# Reviewing a minibinder against a Nocardiopsis DUF5753 protein

The starting design is a 78-residue minibinder that lays a helix and a strand against a DUF5753 domain-containing protein from Nocardiopsis.

Target sequence, possibly a single domain: MLVPGYLQSPSYAGAVFRAWWPDASDEEIERLTQLRTQRLSQLPQLRVTAVFPISGITGFDPIVRCEQAAHLLALVETGQVRVHLVPEGTLLLAVTAPLMVFRLRSGETVITSDHVDGNVVYSADRNDRLTSLITGAMAEALPARLSLEALKDLA

Starting binder: SEKVEAELRPILRKVIAMAAEIGVYSMTYYGPARINGKLLEVKATVVRNDDDPNLVKGTIRVVDGDKVYVVTLRERLN

The two are predicted to dock like this:
């Protein structure tokens, strides 16, 4: 399970795009990488909570993992993003993709999942199954402070 | 038919605005809505134009028994 696209560093996103489009030019990969990695800075009102396994970071080579950890630390520092890491050896049953929770300006909460066919967005309203999955994932994840310390160790 | 379509348009506009708020170029949305007094699930898709990302096509679909209602909007974001 990968780091959510909104939270990917340039080298991480570049590796992901290259794996998806192995024949793309370096210029095409760089353009896609910049679009992805600049998305949150262009949306300063968006507030994000993400839950994903630490193996999505540690599964990459040390240069990419260090950049990715530093990137997450910078995003958390702005106050825009909160990260909860699921530690190695813990399984998230029934969660097959990274989960991101957005708080919209209306006060509405939506749950998004990265998907091979694009972005899928669910209203949290009247969706007890998705709400239970998020609560369960949060219960298996590290608290935000311990997640931050784990990121500092990887940076 | 026209009454349901009139109820679907503001929902679709909300979903189009949501795509801009979360900064995505394409999106599939699922959520409940009250349509013709009934609580139904809507599915909406939003795609921003590759050449002009302020140009948006949205489609919303709802199933009510055997009937399917679809509304499409093309709008410019500002």

The binder's first strand pairs with the target strand running from Asn119 to Ser123. Its first helix lies over target Phe102, Leu104 and Val110, while its second strand reaches target Arg126. All structures and changes in binding described here come from computation, not experiment. Each step mutates the running best, initially the starting design.

## Step 1: Glu5 to Lys, Ile22 to Ala

In the binder's helix, Glu5 has no lasting target contact, while Ile22 rests on target Phe102 and hydrogen-bonds through its backbone to Tyr6. Computed binding goes down. The binder sits differently, with Ala22 against target Tyr122 and Lys5 still unengaged. Lost hydrophobic bulk may matter, but the mutations are not separated.

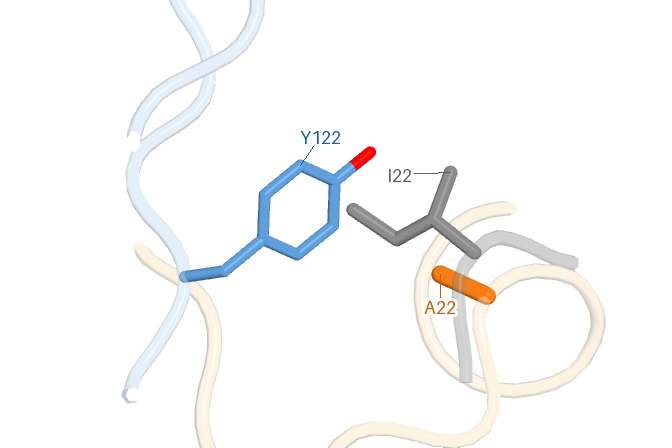
Ile22 to Ala near target Tyr122, with the old binder overlaid on the new pose, the old side chain gray, the new orange and target residues blue. Only one of the repeated predictions is pictured each time, with dashes for its possible hydrogen bonds; some don't hold up in repeat predictions, and the text doesn't count them.

## Step 2: Glu21 to Gln

Glu21, in the helix, lies against target Leu104 and Arg105 and hydrogen-bonds to the arginine's backbone. Predicted affinity falls. The pose changes, and Gln21 finds no stable partner. Since the side chains are similar in size, the negative charge near Arg105 probably matters.

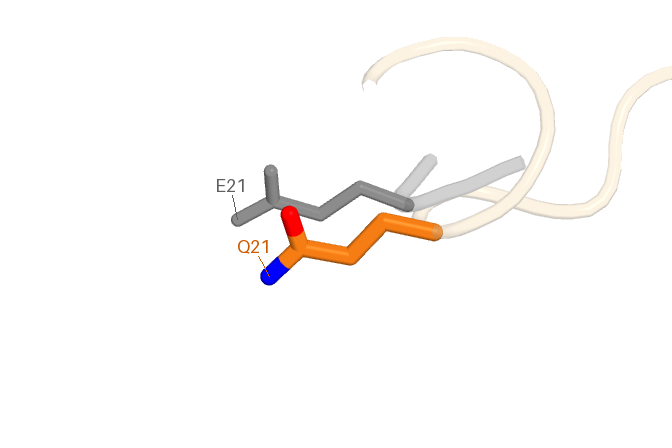
Glu21 to Gln, with the old binder overlaid on the new pose and no target residue near enough to draw.

## Step 3: Ile22 to Val, Ser26 to Arg

Ile22 contacts target Tyr6 and Phe102, and Ser26, on the first strand, has a backbone hydrogen bond with target Asn119. The variant comes out behind in the prediction. Both new residues keep those partners, so the contacts leave the decline unexplained.

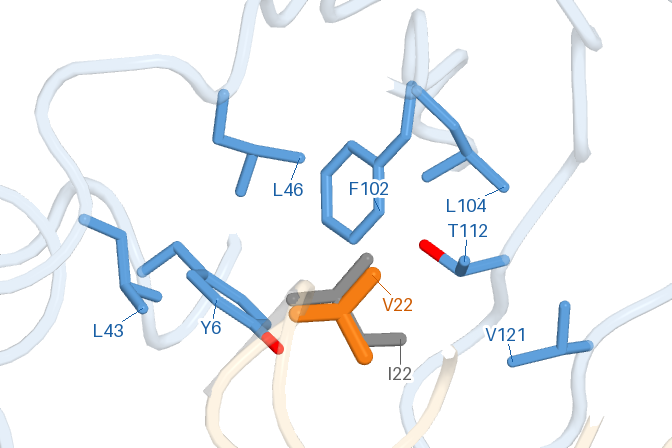
Ile22 to Val among target residues including Tyr6, Phe102 and Leu104.

## Step 4: Pro32 to Ala

Pro32, on the first strand, rests against target Asp125 and Arg126. The predicted effect is negative. Ala32 holds neither, and binder Leu39 also loses Arg126, although binder Tyr29 gains target Val121. This end of the interface appears to loosen.

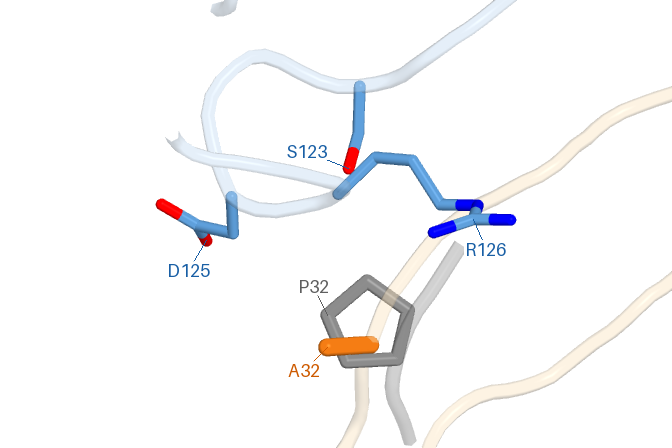
Pro32 to Ala beside target Ser123, Asp125 and Arg126.

## Step 5: Lys14 to Gly, Val24 to Ala

Lys14 forms a salt bridge from the helix to target Glu108, and Val24, in the following loop, touches target Asn119. This variant is less likely to bind, by the model, which cannot place it reliably. Either shortened side chain could be responsible, and glycine may also destabilize the helix.

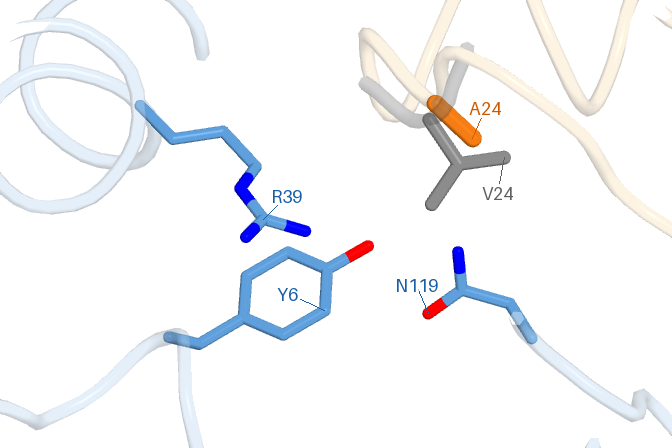
Val24 to Ala, overlaid on the earlier pose near target Tyr6, Arg39 and Asn119.

## Step 6: Val24 to Gln, Thr28 to Ile

Val24 touches target Asn119, while Thr28 pairs backbone to backbone with target Asn119 and Val121. Computed binding goes down. Ile28 keeps the pairing and Gln24 hydrogen-bonds to target Tyr6 and Asn119, but binder Ser26 loses its bond to Asn119. The new polar contacts may come at the strand's expense.

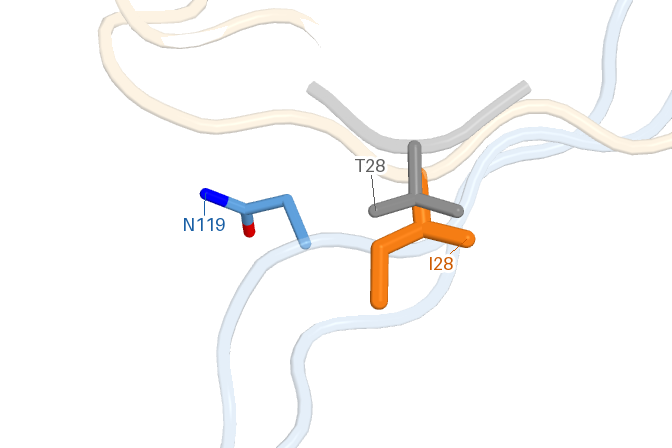
Thr28 to Ile beside target Asn119.

## Step 7: Ser26 to Glu

Ser26 shares a backbone hydrogen bond with target Asn119. With glutamate there, predicted affinity falls. The binder shifts, and Glu26 only grazes target Val121, Tyr122 and Ser123. A longer, charged side chain may fit the original pairing poorly.

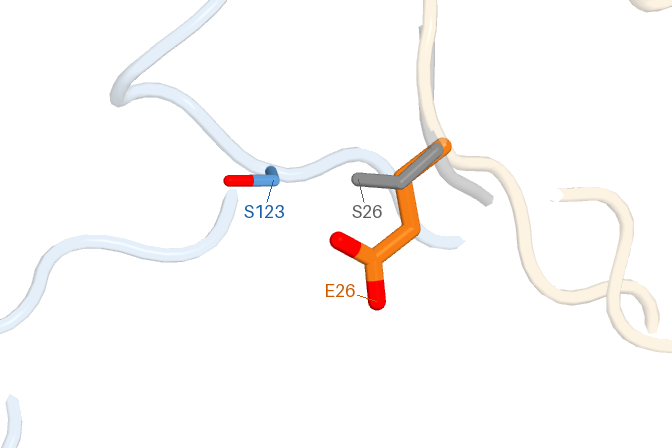
Ser26 to Glu near target Ser123, with the old binder overlaid on the new pose.

## Step 8: Thr28 to Ile

Thr28 pairs with the backbone of target Asn119 and Val121. Computed binding is essentially unchanged, and the mutation is not kept. Ile28 pairs the same way, plausibly because both residues are beta-branched and suit strands. This points toward Gln24 as the liability in step 6.

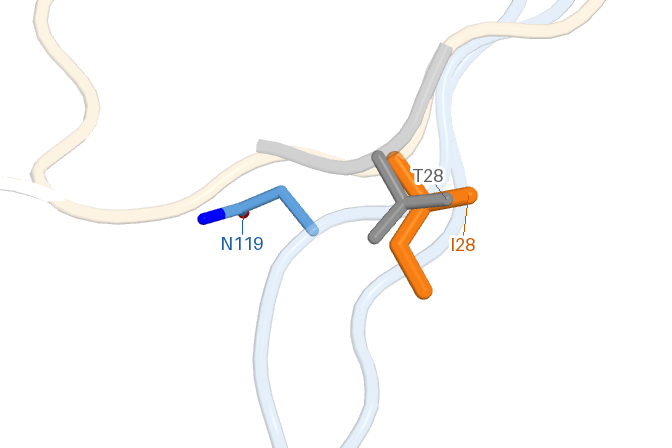
Thr28 to Ile next to target Asn119.

## Step 9: Ile22 to Glu, Ser26 to Asp

Ile22 sits against target Phe102 and bonds to Tyr6, while Ser26 bonds to target Asn119. The pair comes out behind in the prediction. In an altered pose, Glu22 hydrogen-bonds to target Tyr122 and Asp26 to Ser123. Either acid could disfavor the original arrangement.

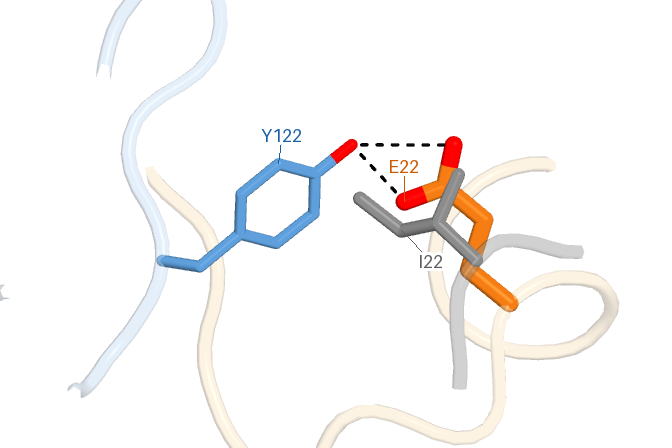
Ile22 to Glu near target Tyr122, with the old binder overlaid on the new pose.

## Step 10: Pro32 to Ser, Leu39 to Asp

Pro32 touches target Asp125 and Arg126, and Leu39, on the second strand, leans on the same arginine. Predicted affinity rises, and this becomes the running best. Asp39 forms a salt bridge with Arg126, Ser32 only brushes proline's former partners, and binder Tyr29 gains target Val121. Charge pairing is an attractive explanation, though neither mutation is tested alone.

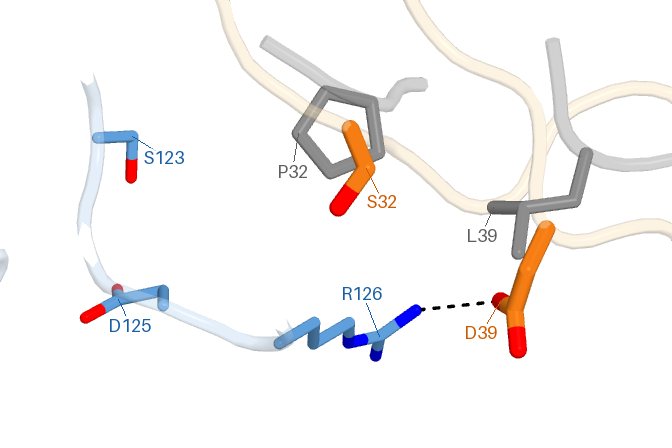
Pro32 to Ser and Leu39 to Asp by target Ser123, Asp125 and Arg126.

## Step 11: Gly23 to Lys

Gly23, in the loop after the helix, makes only glancing contact with target Arg39 and Leu43. Computed binding goes down sharply. Lys23 meets target Gln42 and Leu43, and binder Ser32 settles against Arg126. However, the running best's contact from Met27 to target Asn119 disappears, as does its hydrogen bond from Tyr29 to target Glu108. The turn may need glycine's small size or flexibility.

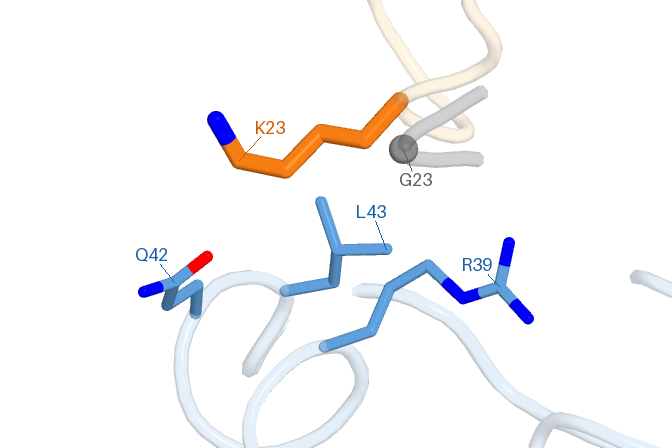
Gly23 to Lys near target Arg39, Gln42 and Leu43.

## Step 12: Thr28 to Gly

Thr28 bonds to target Asn119 and Val121 through its backbone. The predicted effect is strongly negative. Gly28 keeps that pairing, but binder Ser26 and Met27 lose target Asn119, and Tyr29 loses its bond to Glu108. Since isoleucine is tolerated, the position probably needs a residue that steadies the strand.

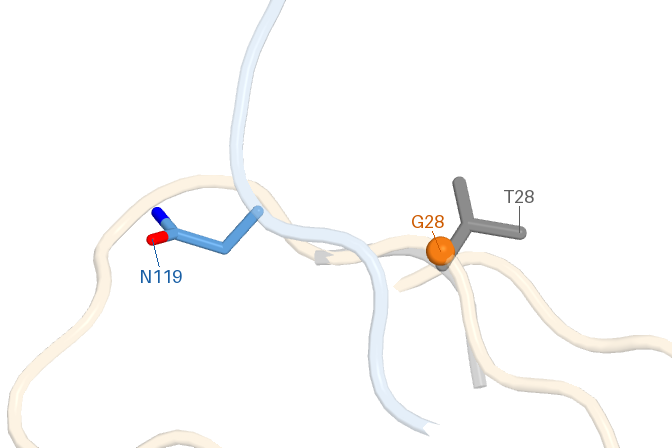
Thr28 to Gly beside target Asn119.

## Step 13: Ile22 to Val, Ser32 to Thr

Ile22 contacts target Tyr6 and Phe102, while Ser32 skims target Asp125 and Arg126. The variant is much less likely to bind, by the model. Val22 keeps its partners, and Thr32 grazes only Arg126. Binder Met27 loses target Asn119, and Tyr29 loses Glu108 and Val121. Either mutation might disturb the strand.

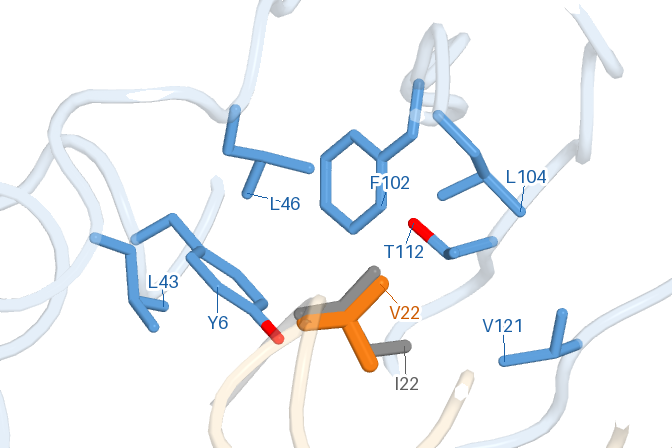
Ile22 to Val with target residues including Tyr6, Phe102 and Val121.

## Step 14: Glu21 to Phe

Glu21 lies against target Leu104 and Arg105, bonding to the latter's backbone. Predicted affinity falls steeply, and no dependable pose emerges. Phenylalanine adds bulk and, like glutamine, removes the charge, which supports a preference for an acid here.

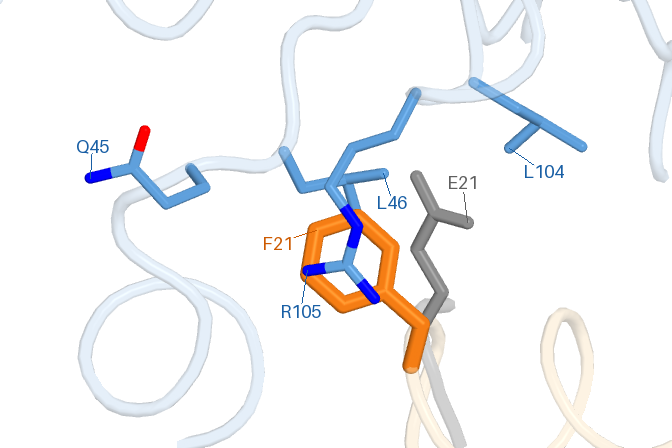
Glu21 to Phe, overlaid on the earlier pose near target Leu104 and Arg105.

## Step 15: Tyr30 to Phe

Tyr30 rests on target Val120 and Tyr122 and pairs with the backbone of Val121 and Ser123. The prediction stays about level, and the running best keeps tyrosine. Phe30 preserves these contacts, so the hydroxyl seems dispensable. Binder Glu21 also gains a salt bridge to target Arg105.

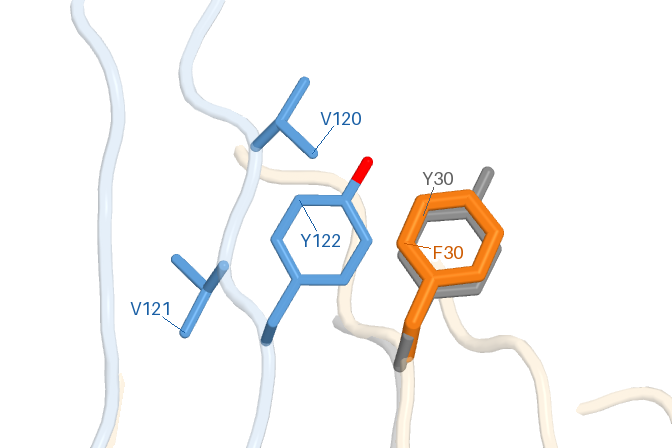
Tyr30 to Phe against target Val120, Val121 and Tyr122.

## Step 16: Ile22 to Val

Ile22 lies on target Phe102, with its backbone bonded to Tyr6. The variant comes out far behind in the prediction. Val22 retains both partners and binder Ser32 gains target Arg126, but Met27 loses Asn119 and Tyr29 loses Glu108. Isoleucine's extra carbon probably fills this hydrophobic site better, and valine alone could account for steps 3 and 13.

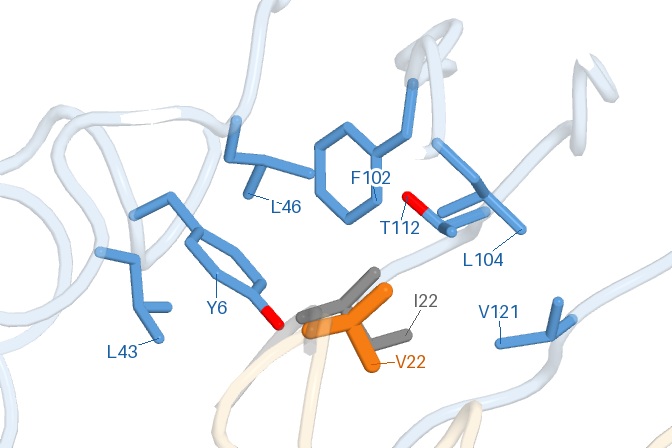
Ile22 to Val surrounded by target residues including Leu43, Leu46, Phe102 and Leu104.

## Step 17: Met27 to Ile

Met27, on the first strand, contacts target Asn119 and Val121. Computed binding goes down substantially. Ile27 touches only Val121, and its shorter, branched shape may fit less well than flexible methionine.

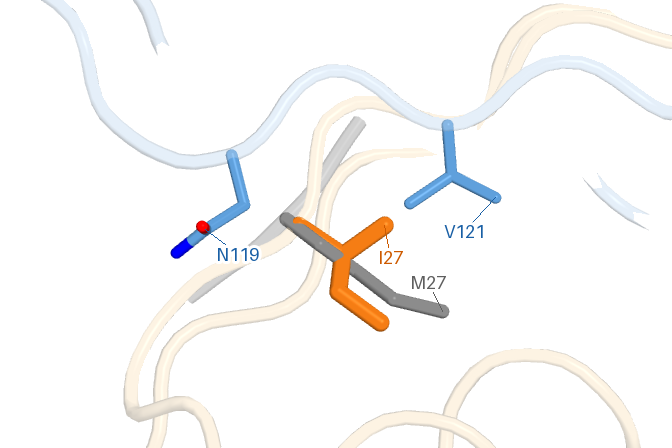
Met27 to Ile by target Asn119 and Val121.

## Step 18: Met18 to Val

Met18 extends from the helix to target Leu104 and Val110. The predicted effect is positive, giving a new running best. Val18 touches only Leu104, and binder Met27 loses target Asn119, so that contact is evidently not essential. A smaller residue may let the helix settle, but the contacts do not explain the gain.

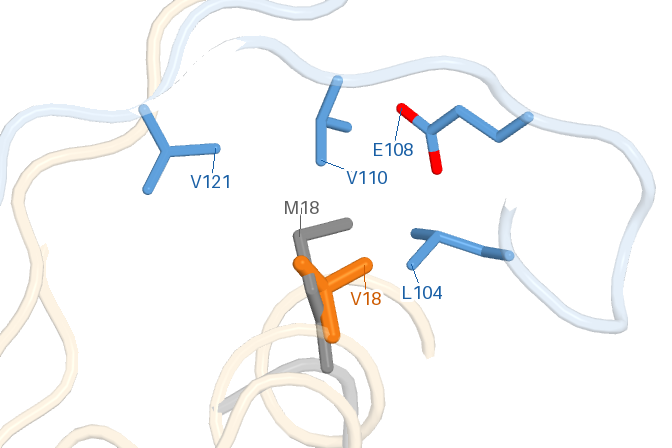
Met18 to Val near target Leu104, Glu108, Val110 and Val121.

## The design with Met18 to Val, Pro32 to Ser and Leu39 to Asp

The best design overall carries the mutations from steps 10 and 18. It comes out far ahead of the start in the prediction, with a confidently modelled interface.

Final binder: SEKVEAELRPILRKVIAVAAEIGVYSMTYYGSARINGKDLEVKATVVRNDDDPNLVKGTIRVVDGDKVYVVTLRERLN

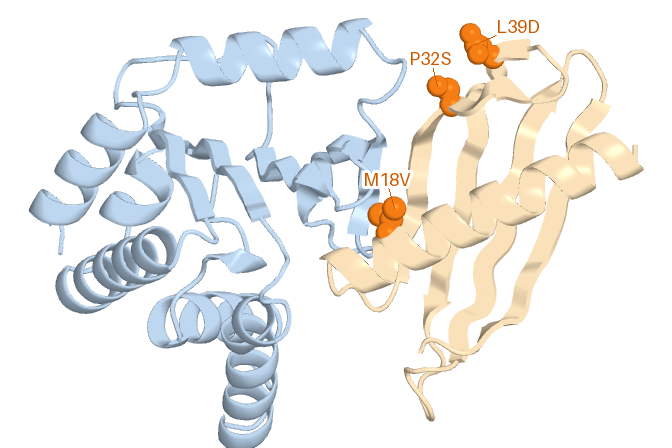
The final complex, with the target pale blue, the binder pale orange and side chains that differ from the start as orange spheres.

## What this target wants

The predictions favor a binder strand paired with target Asn119 to Ser123. Along it, they prefer serine at binder position 26, methionine at 27, beta-branched threonine or isoleucine at 28, and an aromatic ring at 30. Binder Tyr29, never mutated, adds contacts with target Glu108, Val121 and Ser123.

On the helix, they favor isoleucine at 22 against target Phe102 and compact valine at 18 against Leu104, with Gly23 and probably Val24 retained in the loop. Binder acids suit the flanking target arginines: Glu21 at Arg105, and Asp39, tested only together with Ser32, at Arg126.

The predictions argue against removing the charge at 21, shrinking 22, or placing lysine at 23, glutamate at 26, isoleucine at 27, glycine at 28 or alanine at 32. Added contacts are no guarantee of better computed binding, particularly when the pose shifts or the paired strand loses its hold.